The site on Cas2, a CRISPR-associated endoribonuclease from Deinococci, posed a problem of mixed chemistry. Its strands and loops set small nonpolar side chains among tyrosines and polar or charged groups, so a binder had to cover hydrophobic surface while offering partners to the polar atoms it shielded from water. All structures and binding changes described here were computed from predicted interfaces, and none was measured.

Target sequence: MSDGRLFAVAYDIVRDSRRVKVANALKAYGERTQYSVFECYLSEKELSELTTRMRHLIRAEEDSVRFYQIRPPVGIVGTGRAHEDKDLFVI

Starting minibinder, 64 residues: MTISQDDFMLVYLTYAYSEDKEFRRLFKELNKKLGPPRKGKYEIKDESAYRIFLKLFKIAEALN

Co-folded model of the target and the binder:
């Protein structure tokens, strides 16, 4: 069906100037749905590019950016698996 | 009144996966009352919004 997947990108950035830069970068990939959350439709390549961009914009010791995949693929059964580690990505 | 960002995101993801129209309606009402988090928490001064959060959070916990 698609080359991309929908993500909720939640951020908690200590300094206002960095938070503005993070939000501006996210606008290129999606739409704000809450003050600290964007929904972005990302291909695998776009996810890699965005992650790299976020790492350059934040200070890892005090900021966080979380990527939650929305609407996981059909057919996933409720047995516990490491797949949930891939549904939440924090940098 | 505060809501941790972790707890808010549990509700958010439940909203994102949910087709339940009432849950989605209430989430949108809650979302209008939230500003940016600080130190991983949202401050809520509106008591009715906080009660909406508690209702949605209870449902979200039951689904997980």
């Amino acid at each position: 069906m698609s080359d991309g997947r929908l993500f909720a990108v939640a951020y908690d950035i200590v300094r206002d100037s960095r938070r503005v830069k993070v939000a501006n970068a996210l606008k290129a990939y999606g739409e704000r749905t809450q003050y600290s959350v964007f929904e972005c439709y990302l291909s695998e390549k776009e996810l890699s590019e965005l992650t790299t961009r976020m790492r350059h914009l934040i200070r890892a010791e005090e900021d966080s950016v979380r990527f939650y995949q929305i609407r996981p693929p059909v057919g996933i059964v409720g047995t516990g698996r490491a797949h949930e580690d891939k549904d939440l990505f924090v940098i | 009144m505060t809501i941790s960002q972790d707890d808010f995101m549990l509700v958010y993801l439940t909203y994102a996966y949910s087709e339940d129209k009432e849950f989605r309606r209430l989430f949108k009402e809650l979302n209008k009352k939230l500003g940016p988090p600080r130190k991983g928490k949202y401050e809520i001064k509106d008591e009715s919004a906080y009660r909406i959060f508690l209702k949605l959070f209870k449902i979200a916990e039951a689904l997980n």

The binder's first helix lay across the target's strands. Its Gln5 hydrogen-bonded to the backbone of target Tyr11, Asp6 formed a salt bridge with target Arg66, and Tyr12 hydrogen-bonded to target Thr33 and Glu39, while Phe8, Met9 and Leu13 supplied packing. A second binder segment, from Asn31 to Tyr42, met target Asp12 and the stretch from Thr33 to Ser36.

The first variant, p.Phe8Tyr, was less likely to bind than the starting design, by the model. Phe8 had rested against target Gln34, and with a hydroxyl added to the ring the binder could not be placed reliably. No new contacts were therefore available to explain the decline.

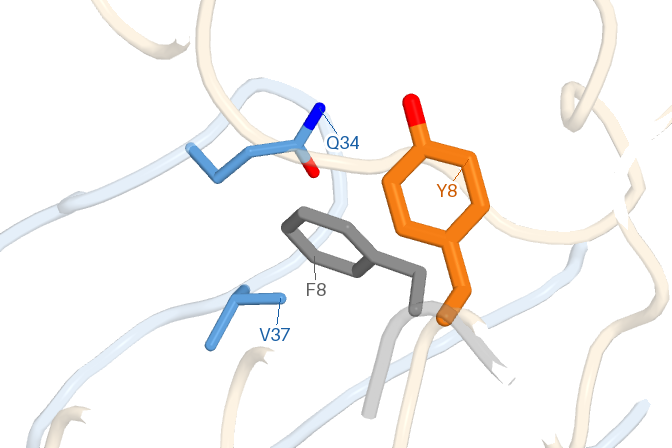
Binder p.Phe8Tyr is overlaid on the earlier pose, with the old side chain gray, the new one orange, and target Gln34 and Val37 blue. These views use one predicted model apiece and draw its polar contacts as dashes; the text follows the consensus of the predictions, so the two can differ.

Combining p.Glu19Ile in a loop with p.Pro36Lys and p.Pro37Leu in the second strand was predicted to destabilize the complex. The prolines had lain against target Tyr35 and Ser36, whereas Glu19 had no consistent partner. The variant's position was uncertain, and the three effects could not be separated.

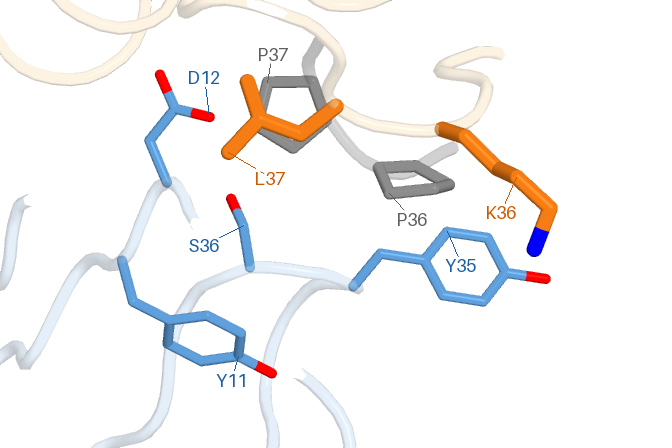
Binder p.Pro37Leu and p.Pro36Lys are overlaid on the earlier pose near target Tyr11, Asp12, Tyr35 and Ser36.

By the model, p.Tyr15Phe in the first helix and p.Glu22Lys in the second made binding more likely, and this variant became the working design. Neither position contacted the target steadily before or after, suggesting an indirect effect. Binder Gln5 gained a hydrogen bond to target Ser36 and binder Tyr17 reached target Leu6 and Glu39, while some packing against target Ala8, Ile70 and Arg71 was lost.

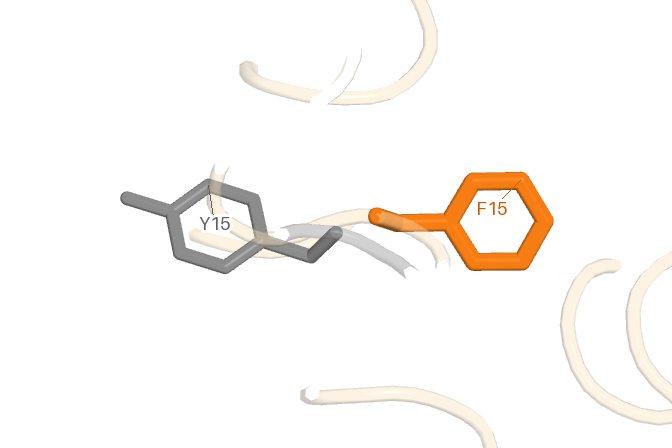
Binder p.Tyr15Phe is shown with the old binder overlaid on the new pose and no target residue near enough to draw.

The mutation p.Tyr12Phe was predicted to destabilize the complex severely. It kept the ring that had packed against target Thr33, Val37 and Glu39 but removed the hydroxyl bonded to Thr33 and Glu39. No dependable binding geometry remained, suggesting that those hydrogen bonds anchored the helix.

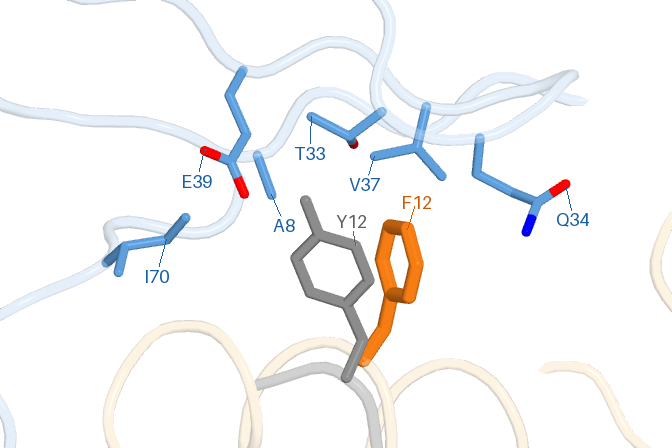
Binder p.Tyr12Phe is overlaid on the earlier pose among target Thr33, Val37 and Glu39.

On its own, p.Pro36Lys was predicted to stabilize the complex and was kept. The proline had touched target Tyr35, whereas the lysine lay against target Arg19. This brought two positive charges close together, so the contacts did not readily explain the gain.

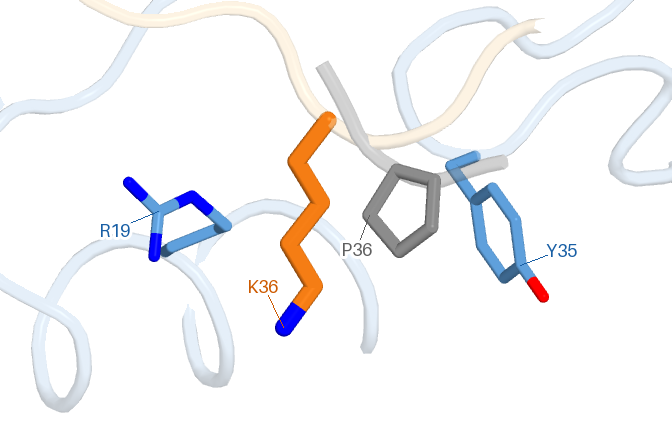
Binder p.Pro36Lys is shown beside target Arg19 and Tyr35.

A variant carrying p.Gln5Leu and p.Phe8Tyr was far less likely to bind, by the model. Tyr8 still met target Gln34, but Leu5 packed against target Arg66 in place of the glutamine's hydrogen bonds to target Tyr11 and Ser36. Binder Asn31 also lost its bond to the backbone of target Thr33. The missing polar contacts were a plausible cause, although neither mutation was isolated here.

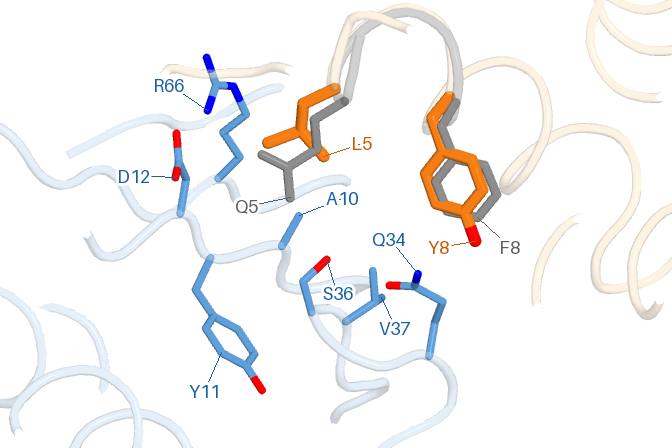
Binder p.Gln5Leu and p.Phe8Tyr are shown with target Tyr11, Gln34, Ser36 and Arg66.

Together, p.Asn31Val in the second helix and p.Arg38His in the second strand were predicted to destabilize the complex greatly, and no credible arrangement emerged. Arg38 had only grazed target Asp12, while Asn31 had bonded to the backbone of target Thr33. Valine's nonpolar side chain was thus the likelier culprit, though an unproven one.

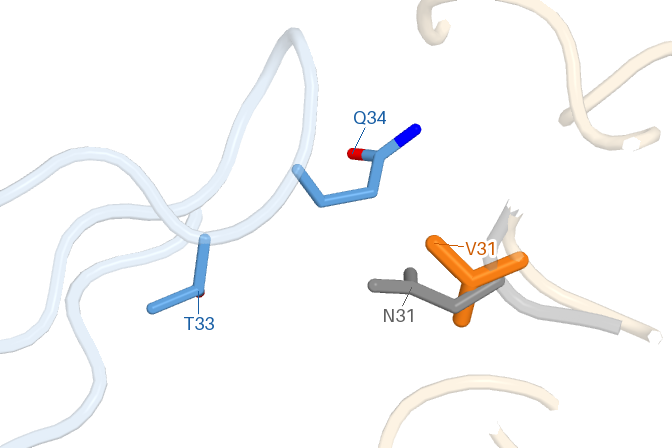
Binder p.Asn31Val is overlaid on the earlier pose beside target Thr33 and Gln34.

The pair p.Ala16Lys and p.Pro37Leu made binding more likely, by the model, and both entered the working design. In the loop after the first helix, Lys16 replaced an alanine with no steady contact, packing against target Thr33 and forming a salt bridge with Glu39. Leu37 kept the proline's contact with target Ser36 and added Asp12 and Tyr35. Charge pairing, broader packing or both apparently outweighed the loss of binder backbone hydrogen bonds to target Gln34.

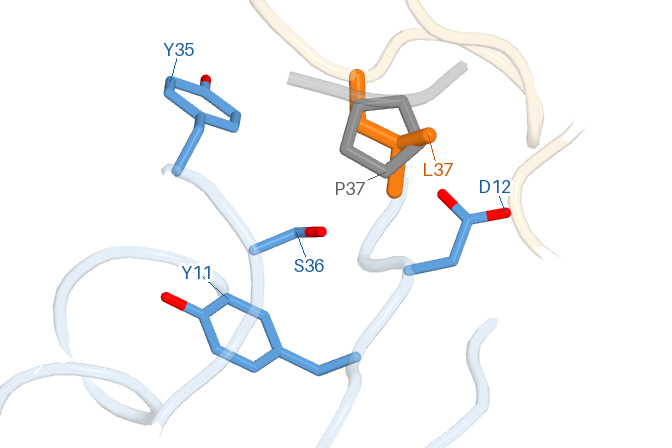
Binder p.Pro37Leu is shown with target Tyr11, Asp12, Tyr35 and Ser36.

Tested alone, p.Gln5Leu was predicted to destabilize the complex sharply. Leucine could not reproduce the glutamine's hydrogen bond to the backbone of target Tyr11, and the binder lost its defined position. This supported the inference that position 5 needed a polar group.

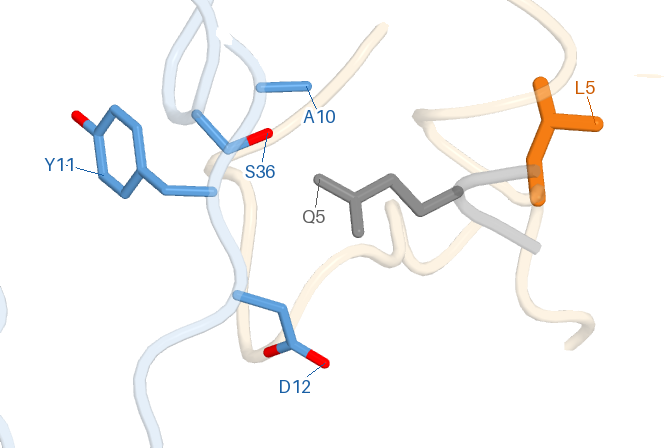
Binder p.Gln5Leu is overlaid on the earlier pose near target Ala10, Tyr11, Asp12 and Ser36.

With p.Phe8Tyr, p.Glu19Ile and p.Lys58Glu, the design became much less likely to bind, by the model. Phe8 had met target Gln34, Glu19 had by then come to rest on target Pro73, and Lys58 in the third helix had no regular partner. Without a trustworthy structure, the loss could not be traced to one mutation.

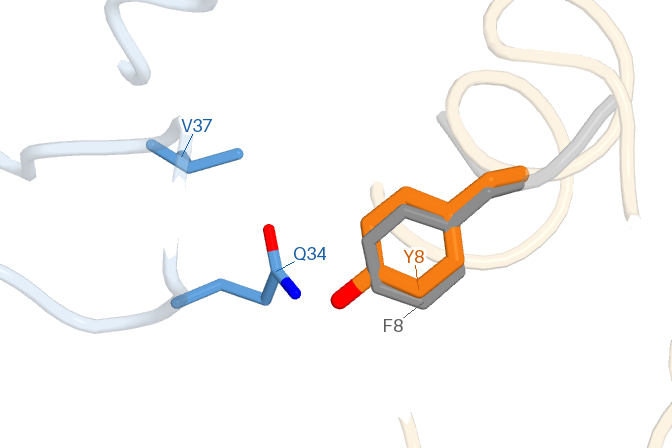
Binder p.Phe8Tyr is overlaid on the earlier pose beside target Gln34 and Val37.

Strong destabilization was predicted for p.Tyr12Asp with p.Arg38Lys, and the binder's placement was unresolved. Lysine preserved the positive charge that Arg38 had held near target Arg19. Aspartate, however, removed the aromatic ring, was probably too short to replace its hydrogen bonds, and would tend to repel target Glu39.

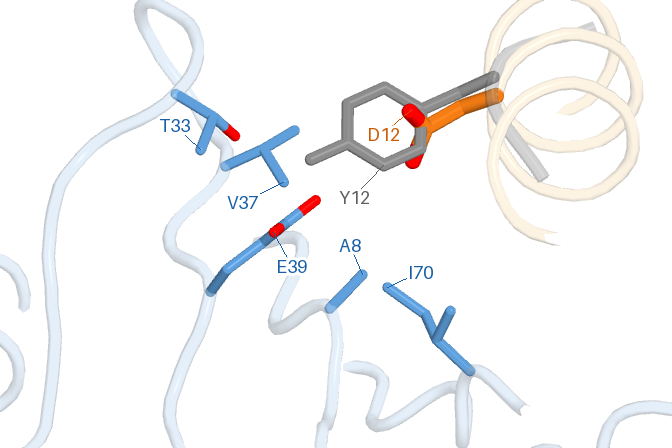
Binder p.Tyr12Asp is overlaid on the earlier pose among target Thr33, Val37 and Glu39.

The combination of p.Phe8Tyr, p.Met9Ile and p.Asn31Asp was predicted to stabilize the complex and became the working design. Tyr8 stayed against target Gln34, while the branched Ile9 retained methionine's contacts with target Ala10 and Tyr68 and added Val37. Asp31 exchanged the bond to target Thr33 for side-chain and backbone hydrogen bonds to Gln34, and binder Tyr42 shifted its hydrogen bonding from target Gln34 and Ser36 to the Tyr35 backbone. Since p.Phe8Tyr had been unfavorable alone, it may merely have been tolerated in this company.

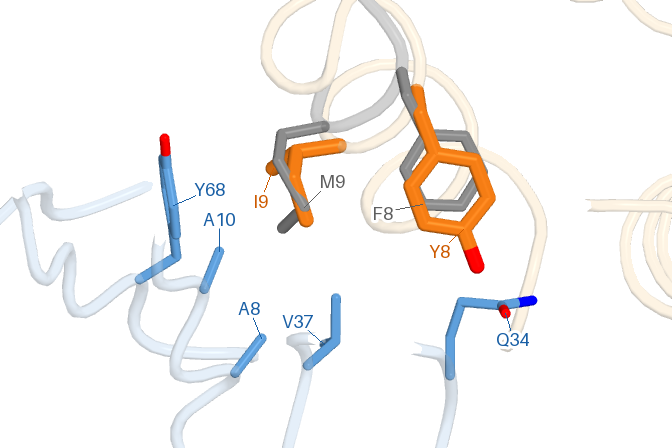
Binder p.Met9Ile and p.Phe8Tyr are shown with target Ala10, Gln34, Val37 and Tyr68.

Changing the first helix through p.Tyr8Asn, p.Ile9Met and p.Leu13Met made binding far less likely, by the model. The replaced residues had together covered target Ala10, Gln34, Val37, Tyr68 and Lys86. No convincing complex formed, perhaps because losing a ring and introducing flexible methionines loosened this face.

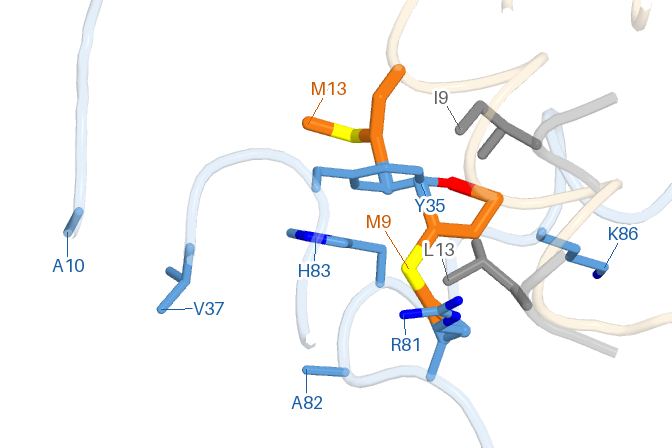
Binder p.Ile9Met and p.Leu13Met are shown with target residues including Ala10, Tyr35, Val37 and Lys86.

The variant bearing p.Tyr12Asn and p.Lys36Met was predicted to destabilize the complex markedly and had no settled orientation. Methionine might have preserved the lysine's packing, by then against target Tyr35. Asparagine, though polar, lacked tyrosine's reach toward target Thr33 and Glu39, an explanation consistent with the earlier substitutions at position 12.

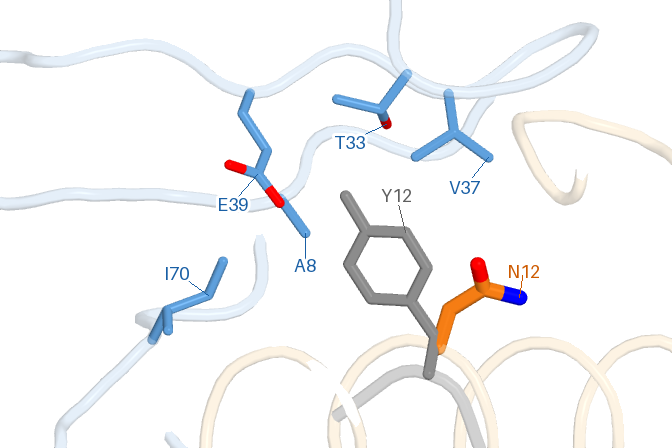
Binder p.Tyr12Asn is overlaid on the earlier pose near target Thr33, Val37 and Glu39.

By the model, p.Gln5Leu with p.Glu19Ile left the design much less likely to bind. The mutations replaced the residues that met the backbone of target Tyr11 and target Pro73, and the binder could not be located with confidence. Because p.Gln5Leu had been damaging alone, this revealed little about position 19.

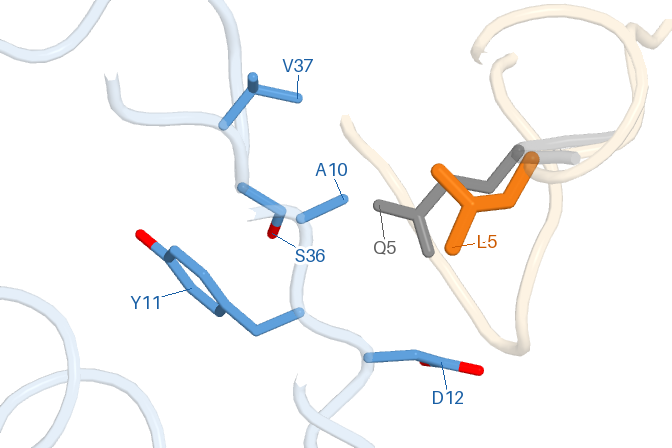
Binder p.Gln5Leu is overlaid on the earlier pose beside target Tyr11, Ser36 and Val37.

Restoring two starting residues through p.Asp31Asn and p.Lys36Pro was predicted to destabilize the complex heavily. Asp31 had hydrogen-bonded to target Gln34 and Lys36 had leaned on target Tyr35, but no reliable interface survived. The result agreed with the earlier gain from p.Pro36Lys without establishing a separate value for Asp31.

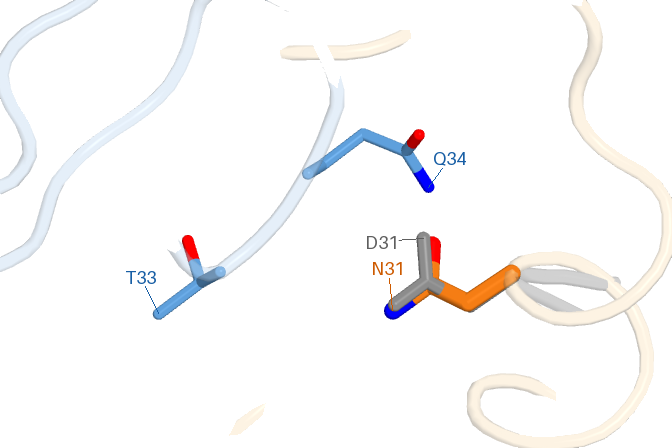
Binder p.Asp31Asn is overlaid on the earlier pose near target Thr33 and Gln34.

A design with p.Asp6Tyr and p.Leu13Ile was far less likely to bind, by the model. Tyr6 packed against target Tyr68 in place of the salt bridge to Arg66, and Ile13 touched target Ile70 instead of Tyr68 and Lys86. Binder Tyr12 also lost its bond to target Thr33 and its packing against Val37 and Glu39. New contacts from binder Gln5 and Lys16 apparently did not compensate for what may have been a shifted helix.

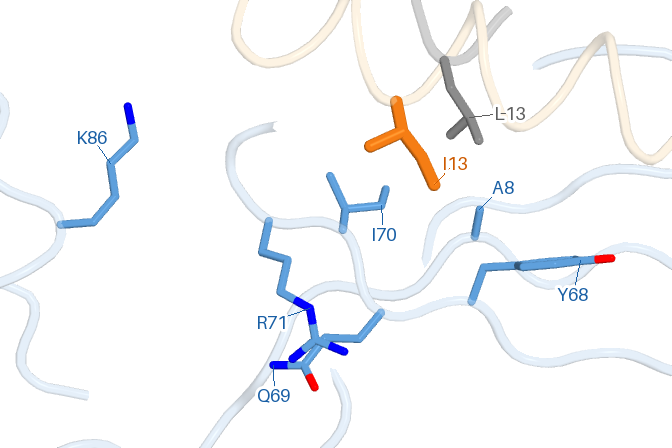
Binder p.Leu13Ile is shown with target Tyr68, Ile70 and Lys86.

Introducing p.Lys16Gln and p.Leu37His was predicted to destabilize the complex strongly, leaving its geometry uncertain. Glutamine removed the charge that had paired with target Glu39, and histidine put a polar ring where leucine had fitted against target Asp12 and Ser36. Either change could have been responsible.

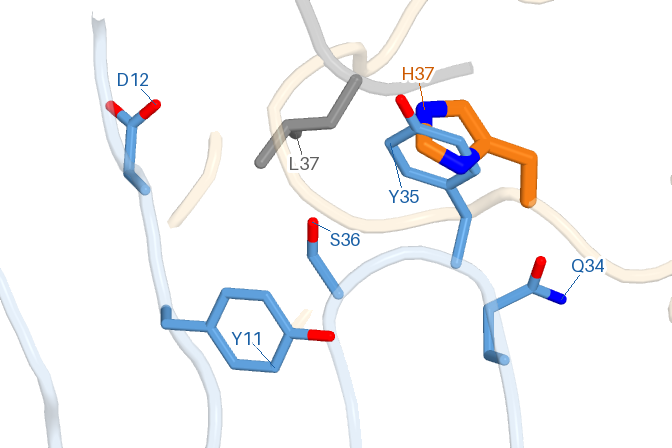
Binder p.Leu37His is overlaid on the earlier pose near target Asp12, Tyr35 and Ser36.

The best design overall carried p.Phe8Tyr, p.Met9Ile, p.Tyr15Phe, p.Ala16Lys, p.Glu22Lys, p.Asn31Asp, p.Pro36Lys and p.Pro37Leu. By the model, it was far more likely to bind than the starting design, and its interface was predicted with confidence.

Final sequence: MTISQDDYILVYLTFKYSEDKKFRRLFKELDKKLGKLRKGKYEIKDESAYRIFLKLFKIAEALN

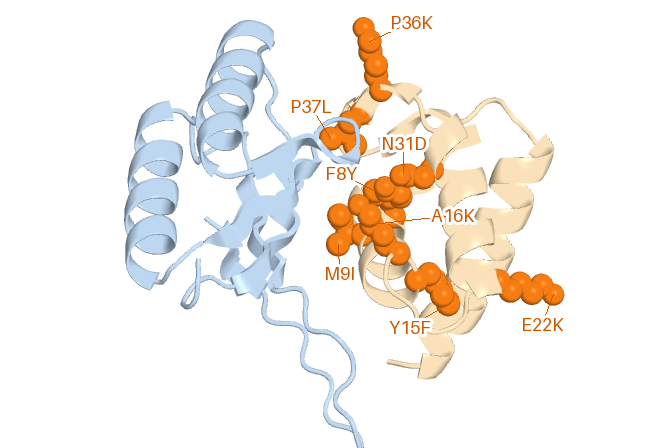
The whole final complex is shown with the target pale blue, the binder pale orange, and side chains that differ from the start as orange spheres.

The predictions most clearly favored two polar anchors on the binder, each tested by a single mutation: Gln5 for the backbone of target Tyr11, and Tyr12 for target Thr33 and Glu39. Around them, they favored aliphatic side chains at binder positions 9 and 13 over target Ala10, Val37 and Tyr68, an acid at 6 opposite target Arg66, and a lysine at 16 opposite target Glu39. The preferred interface also met target Gln34 with an aromatic ring at 8 and a hydrogen-bonding aspartate at 31, and target Asp12 and Ser36 with a leucine at 37. These surrounding preferences rested on combined mutations and were less certain, whereas lysine in place of proline at binder position 36 helped alone, for unclear reasons. The predictions argued against leucine at 5, against shortening Tyr12 or removing its hydroxyl, and more tentatively against breaking either salt bridge or placing isoleucine at 19. They also cautioned against judging a mutation in only one setting, since binder Tyr8, Lys36 and Leu37 each appeared in a rejected variant before joining a favored one.